Q: What is the target, and where does the binder sit?

A: It is the UPF0225 protein SSP35_14_00250 from Actinomycetes. The site combines strands and loops, with aromatic, polar and acidic side chains.

Q: The target sequence is: MSRPASTYRHNRRVSKSKPKKAKKNPQTGAPHAPRRPAAVNPTAPCPCGRAEAYRDCCGACHEGRVSAPTAERLMRSRYSAFAVGDTAYLLRTWHPATRPATLDLEPAQRWTGLDILGTSGGTAFHDEGTVEFRAHYSLHGHTGSQYEHSRFVREQGEWLYVDALSGV

The starting design, an 82-residue minibinder, is: DEDQELMDFIKSVQKMAKRQIKRIDDSGDKSKKAKRRKRIAKEILKRAKQLEKQFKEGTKDKDDIVEELFKFVFIINSYAMQ

Predicted starting complex, target first:
Amino acid sequence: MSRPASTYRHNRRVSKSKPKKAKKNPQTGAPHAPRRPAAVNPTAPCPCGRAEAYRDCCGACHEGRVSAPTAERLMRSRYSAFAVGDTAYLLRTWHPATRPATLDLEPAQRWTGLDILGTSGGTAFHDEGTVEFRAHYSLHGHTGSQYEHSRFVREQGEWLYVDALSGV
Amino acid sequence: DEDQELMDFIKSVQKMAKRQIKRIDDSGDKSKKAKRRKRIAKEILKRAKQLEKQFKEGTKDKDDIVEELFKFVFIINSYAMQ
Repeated sequence: MSRPASTYRHNRRVSKSKPKKAKKNPQTGAPHAPRRPAAVNPTAPCPCGRAEAYRDCCGACHEGRVSAPTAERLMRSRYSAFAVGDTAYLLRTWHPATRPATLDLEPAQRWTGLDILGTSGGTAFHDEGTVEFRAHYSLHGHTGSQYEHSRFVREQGEWLYVDALSGV
Repeated sequence: DEDQELMDFIKSVQKMAKRQIKRIDDSGDKSKKAKRRKRIAKEILKRAKQLEKQFKEGTKDKDDIVEELFKFVFIINSYAMQ
């Protein structure tokens, strides 16, 4: 039986630069032991999409050298943490009231891009904010994306992720 | 192999659902929100097992299987990215 070639477009031969099936980096970001992002090239472009090397962008947040100055920057740093498998960073930037007891990431899911769609509040002059985004990924040879409208609060000078307003 | 990739995708969704159920059980969270998330994860697991059977039997369009799997990934990721 032949596959219906034309009915489902975004998982086959998408004419835009569809990511090839990702070759796994030997250090997939599975949260099995210490969550250090040991395989990340510090001079590679930051996964979050800013025009900076990882070490000078989200890596600085992950290592604890700087705090994210805005809700958007925290969201970018958390996206990069998903991409590199830094579950310790995800848990410590999660608001305690909503923080899961454990966090296991899917090692076959490779995050491949991030689009910030909008923000509300979340600046240096706010204690609350939201970020609307679309994160792109590949999973077992298929490309997909995840939409979320996320809520953030700043407590004691630190931005924390709270929960999703939408995205299920 | 395209068929192997789809089988791997189905299995991954099953594993993702199982991890979500385990996370809720391990938390001891009995809130209405946690109960709803656990019920939905159980439904996803059941459906993903049915999709595996349908795939092996050739009784469901492969593109329709992929579409359902992405809906499940969307739901589970929403819980994990919170």

How are its variants judged?

A: All structures and binding outcomes here come from computation, not measurement. Each round is compared with the template, the best design so far. Changed residues are the binder's, and the partners they touch are the target's.

Q: What do E2->W, S78->M and Q82->I do together?

A: E2 has no steady partner, S78 touches Q146 and V168, and Q82 contacts W94, Y161 and A164. Predicted affinity is lower. No reliable pose emerges; losing polar side chains near the binder's end may matter, but no change is isolated.

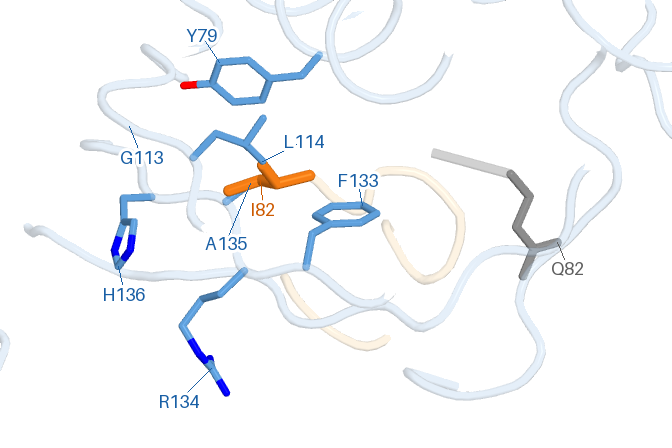
Q82->I on the template's pose near target Y79 and F133, with the old side chain gray, the new one orange and target residues blue. The close-ups each come from a single predicted structure, whose polar contacts are dashed; a bond that most other predictions lack is treated as absent in the text.

Q: And F9->S, in helix 1?

A: F9 rests against L139, H140 and H142. The change is computed to be unfavorable. Placement becomes uncertain, and serine is probably too small and polar for this patch.

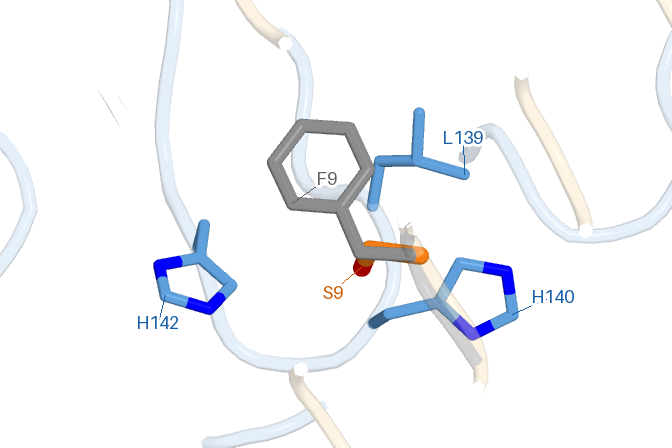
F9->S on the template's pose, beside target L139, H140 and H142.

Q: What about K33->H, in helix 2?

A: K33 only grazes D163. The variant is predicted to bind more weakly. It has no dependable pose, and so faint a contact hardly explains that.

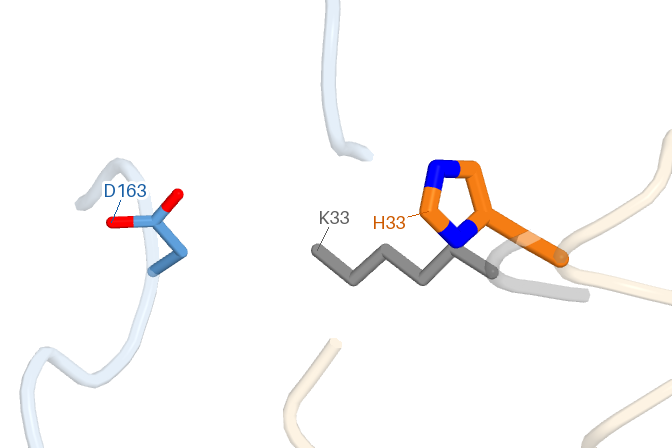
K33->H near target D163.

Q: How does N77->I fare, in helix 3?

A: N77 hydrogen-bonds to Q146. The change is predicted to be deleterious. The pose is unresolved, perhaps because isoleucine's side chain cannot make that bond.

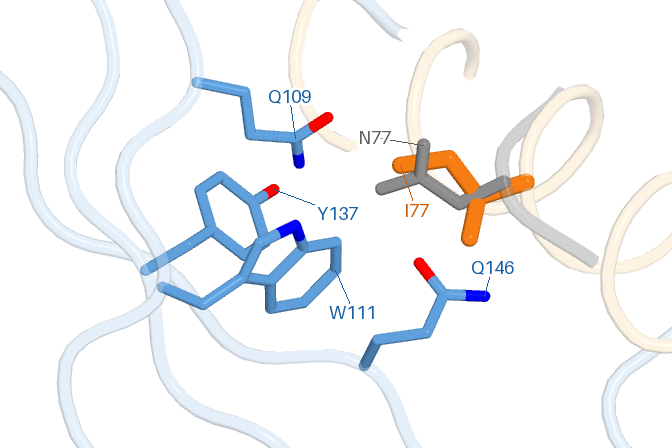
N77->I on the template's pose, near target Q109 and Q146.

Q: And E5->N, in helix 1?

A: E5 brushes H140 and G141. Predicted affinity is higher, and this becomes the template. N5 settles against H140, although binder S12 stops packing there. A shorter, neutral side chain may fit this loop better.

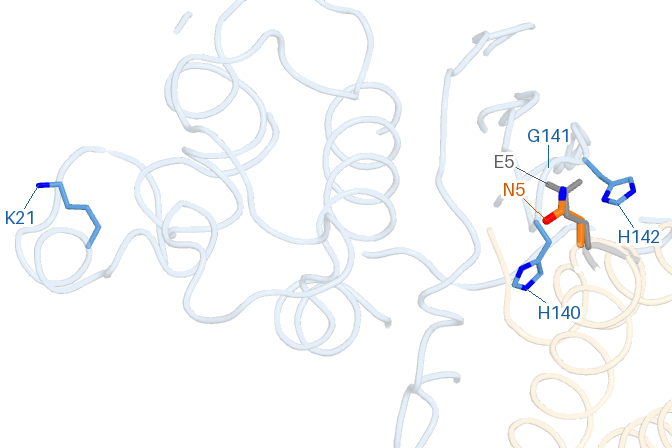
E5->N beside target H140 and G141.

Q: What of F9->Q, S12->T and F74->W together?

A: F9 covers the L139 patch, S12 hydrogen-bonds to H140, and F74 in helix 3 makes a backbone hydrogen bond with Q146. The set is computed to be strongly unfavorable. No trustworthy pose remains. A polar residue at position 9 is again a suspect, though the bulky tryptophan could contribute.

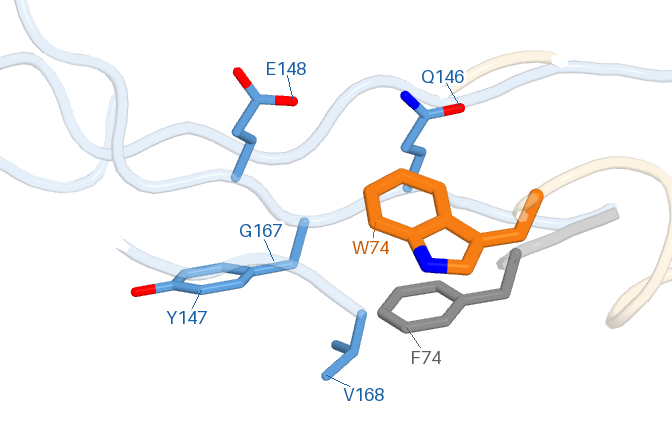
F74->W near target Q146 and V168.

Q: What does F74->N do?

A: F74's steady contact is that backbone bond with Q146. The variant is predicted to bind far more tightly and becomes the template. In a shifted pose, N74 hydrogen-bonds to Y137 and the S145 backbone while lying against Q146 and V168. Its amide seems to satisfy polar groups that a phenyl ring cannot, outweighing binder S78's lost bond to Q146.

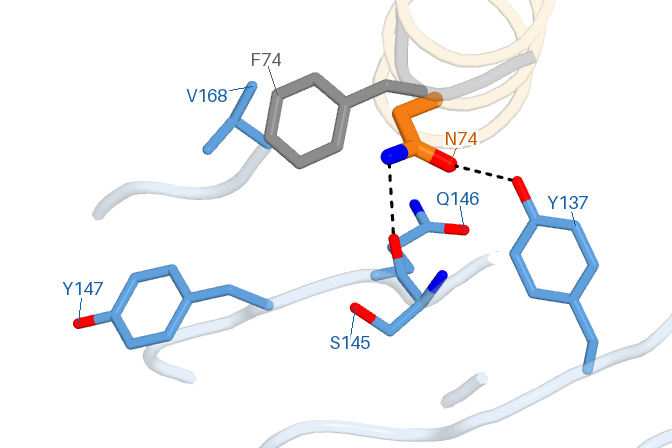
F74->N among target Y137, S145, Q146 and V168.

Q: And V66->T, earlier in helix 3?

A: V66 leans on H142. Predicted affinity is lower. Threonine hardly meets the ring, suggesting that a hydroxyl is a poor substitute for valine's methyl here.

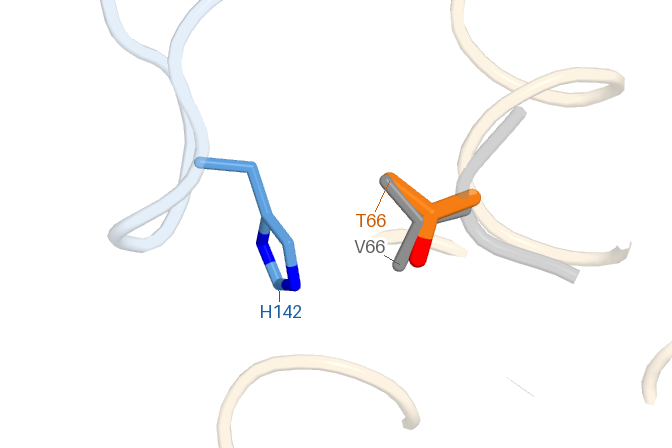
V66->T beside target H142.

Q: What happens with Y79->P, in the binder's tail loop?

A: Y79 has no lasting target contact. The change is computed to be highly favorable and joins the template. The pose shifts, P79 sits against E148 and Y161, and helix 1 gains polar links: binder R19 and Q20 to D104, and binder R23 to the T102 backbone. Proline may stiffen the loop in a shape that seats the whole binder better.

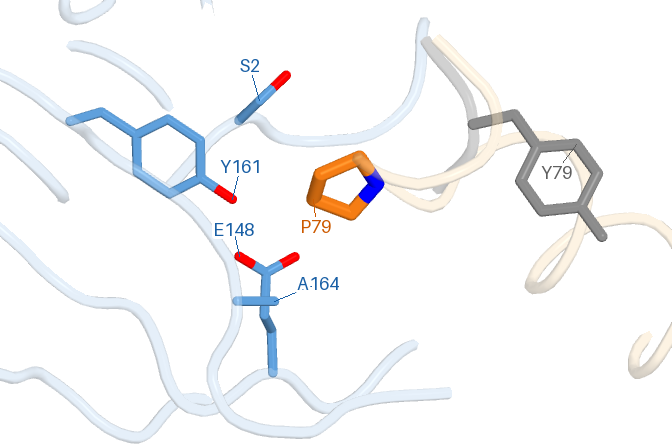
Y79->P near target E148 and Y161, with the old binder laid onto the new pose.

Q: How about L6->I, F70->R and N74->S?

A: L6 skims H142, F70 in helix 3 covers Y137 and H142 through G144, and N74 bonds to Y137 and S145. Predicted affinity is much lower. The pose moves, R70 trades packing for a bond to the T143 backbone, and S74 lacks both of those asparagine bonds. Either loss could be responsible, while I6 stays peripheral.

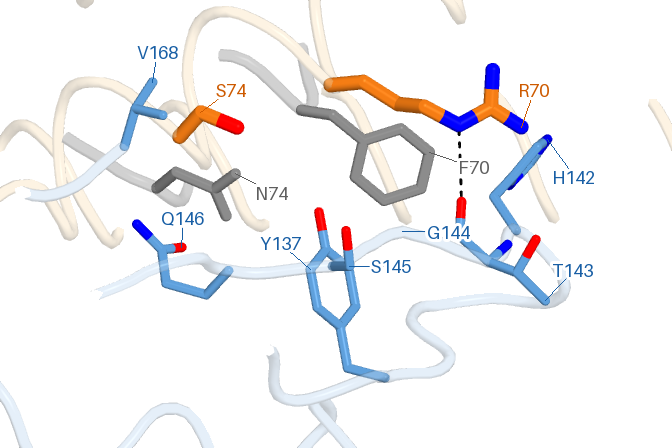
N74->S and F70->R near target Y137, T143 and S145.

Q: And V73->L, in helix 3?

A: V73 nestles against Y137 and L139. The variant is predicted to bind far more weakly. Leucine keeps both partners, but binder S12 loses its packing on H140 and binder Q20 its bond to D104. The extra bulk may nudge helix 1 out of place, though the contacts explain so large a drop only partly.

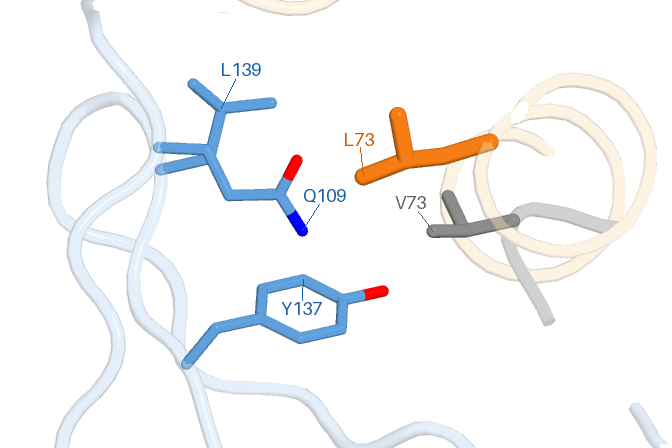
V73->L beside target Y137 and L139.

Q: What do F9->L, S12->T and F70->L give?

A: F9 touches L139, H140 and H142, S12 bonds to H140, and F70 spans Y137 and H142 through G144. The combination is predicted to be beneficial and becomes the template. L9 keeps L139 and H142, L70 keeps Y137, and T12 retains its bond while adding contact with E106 and L139. Leucines may suffice as nonpolar cover while threonine's methyl fills a gap, but the credit cannot be divided.

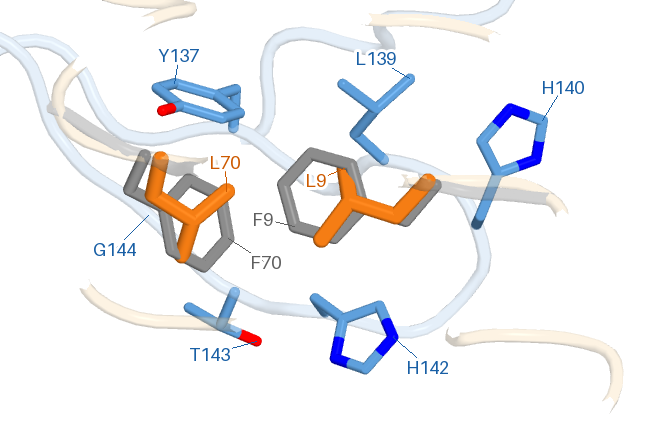
F70->L and F9->L near target Y137, L139 and H142.

Q: And D8->S, in helix 1?

A: D8 lies against H140. The change is predicted to be neutral, so the template stays. Serine touches H140 too, suggesting that the charge is dispensable.

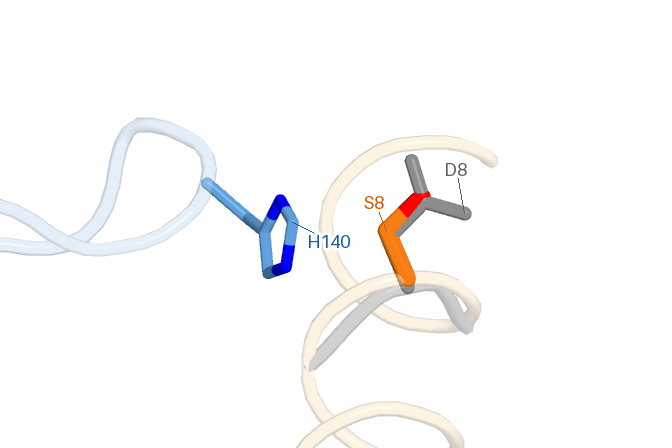
D8->S beside target H140.

Q: What about R23->I, further along that helix?

A: R23 hydrogen-bonds to T102 and rests on D104. Predicted affinity is about the same, and R23 is kept. Isoleucine holds only the D104 contact, so the T102 bonds probably add little.

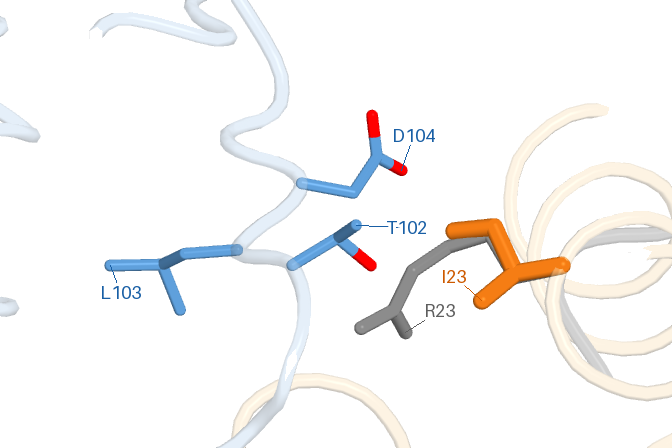
R23->I near target T102 and D104.

Q: How does the round with L9->K, T12->S and R19->H go?

A: L9 and T12 share the patch around L139, and R19 forms salt bridges with D104 and E106. The set is predicted to be severely deleterious. The binder cannot be placed reliably. A charge on the nonpolar patch and the loss of arginine's charge are both plausible causes.

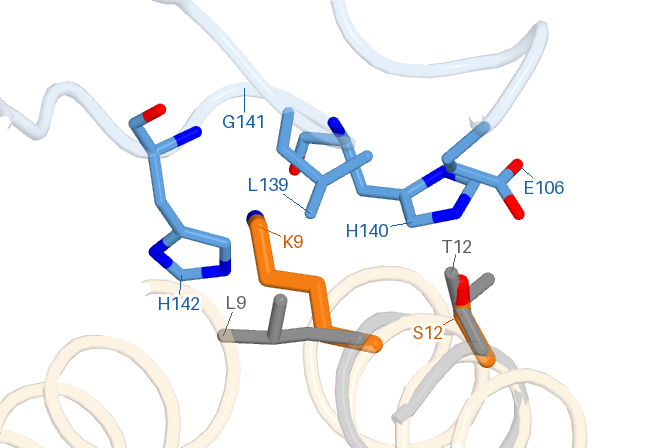
L9->K and T12->S on the template's pose, near target E106, L139 and H140.

Q: And R19->K alone?

A: R19 bridges both acids, D104 and E106. The change is computed to be neutral and is not carried forward. K19 pairs with D104 while binder K15 takes up E106, so two lysines apparently share the arginine's job.

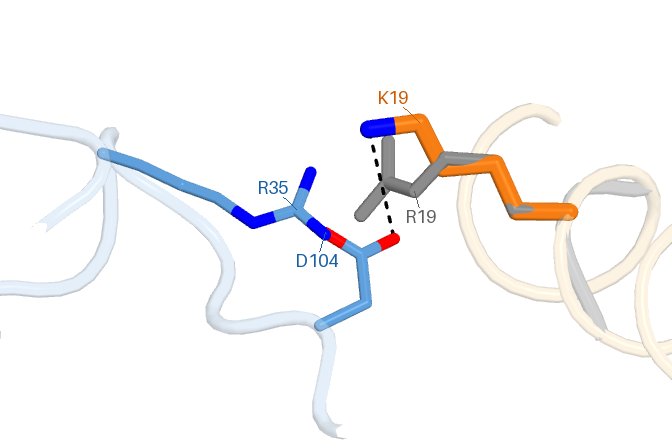
R19->K near target R35 and D104, with the old binder laid onto the new pose.

Q: What does N77->L do?

A: N77 now hydrogen-bonds to both Q109 and Q146. The variant is predicted to bind more weakly. Leucine lies against W111 and Q146, with a backbone bond to the latter, but the pose shifts and binder M16 and R19 lose hold of E106 and D104, respectively. As with isoleucine, nonpolar bulk seems not to replace the amide.

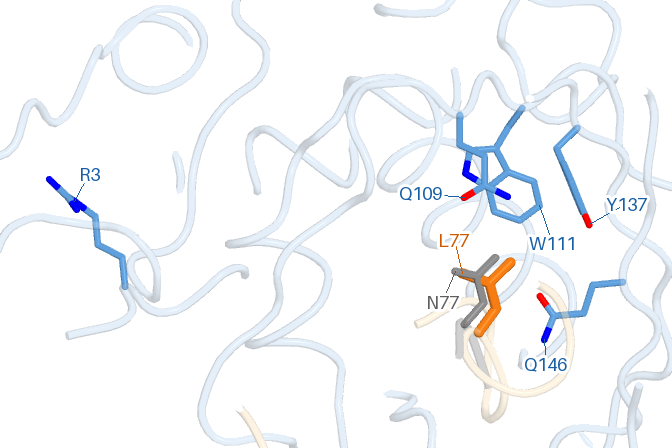
N77->L among target Q109, W111 and Q146.

Q: And N5->S, L9->F and M16->V?

A: N5 touches H140, L9 meets L139 and H142, and M16 rests on E106. Together they are computed to be unfavorable. F9 regains H140, but S5 and V16 scarcely reach their partners, and binder R19 loses its salt bridges. The shorter side chains may loosen helix 1, or phenylalanine may crowd binder T12, which loses L139.

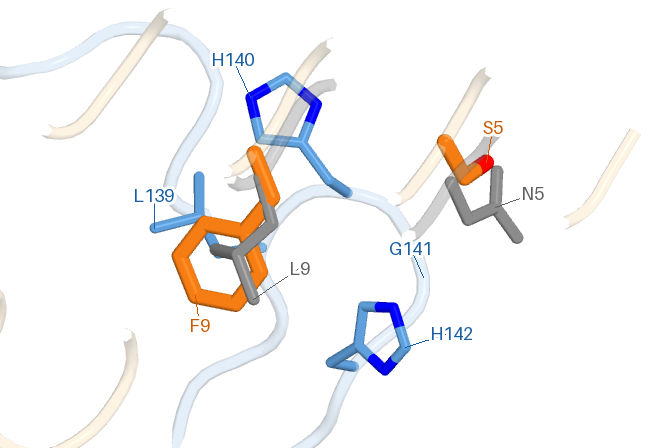
L9->F and N5->S near target L139, H140 and H142.

Q: Which design ranks highest overall?

A: The one carrying E5->N, F9->L, S12->T, F70->L, F74->N and Y79->P. Its predicted affinity is far higher than the starting design's, and its interface is modelled with confidence.

Its sequence is: DEDQNLMDLIKTVQKMAKRQIKRIDDSGDKSKKAKRRKRIAKEILKRAKQLEKQFKEGTKDKDDIVEELLKFVNIINSPAMQ

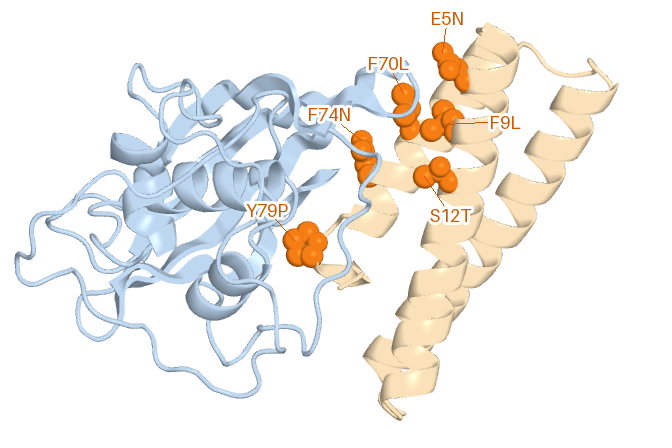
The whole final complex, with the target pale blue, the binder pale orange and side chains that differ from the start as orange spheres.

Q: What does this target want from a binder?

A: The predictions favor a nonpolar center over target Y137, L139 and H142, made of binder L9, V66, L70 and V73. Beside it, they favor asparagines at binder positions 74 and 77 to bond with target Y137, S145, Q109 and Q146, and proline at 79 against target E148 and Y161.

Along helix 1, they favor small, neutral polar residues, N5 and T12, at target H140, and a positive charge at 19 facing target D104 and E106. Binder positions 8 and 23 appear more tolerant. The predictions argue against polar residues at binder positions 9 and 66, extra bulk at 73, phenylalanine in place of asparagine at 74, and nonpolar replacements at 77.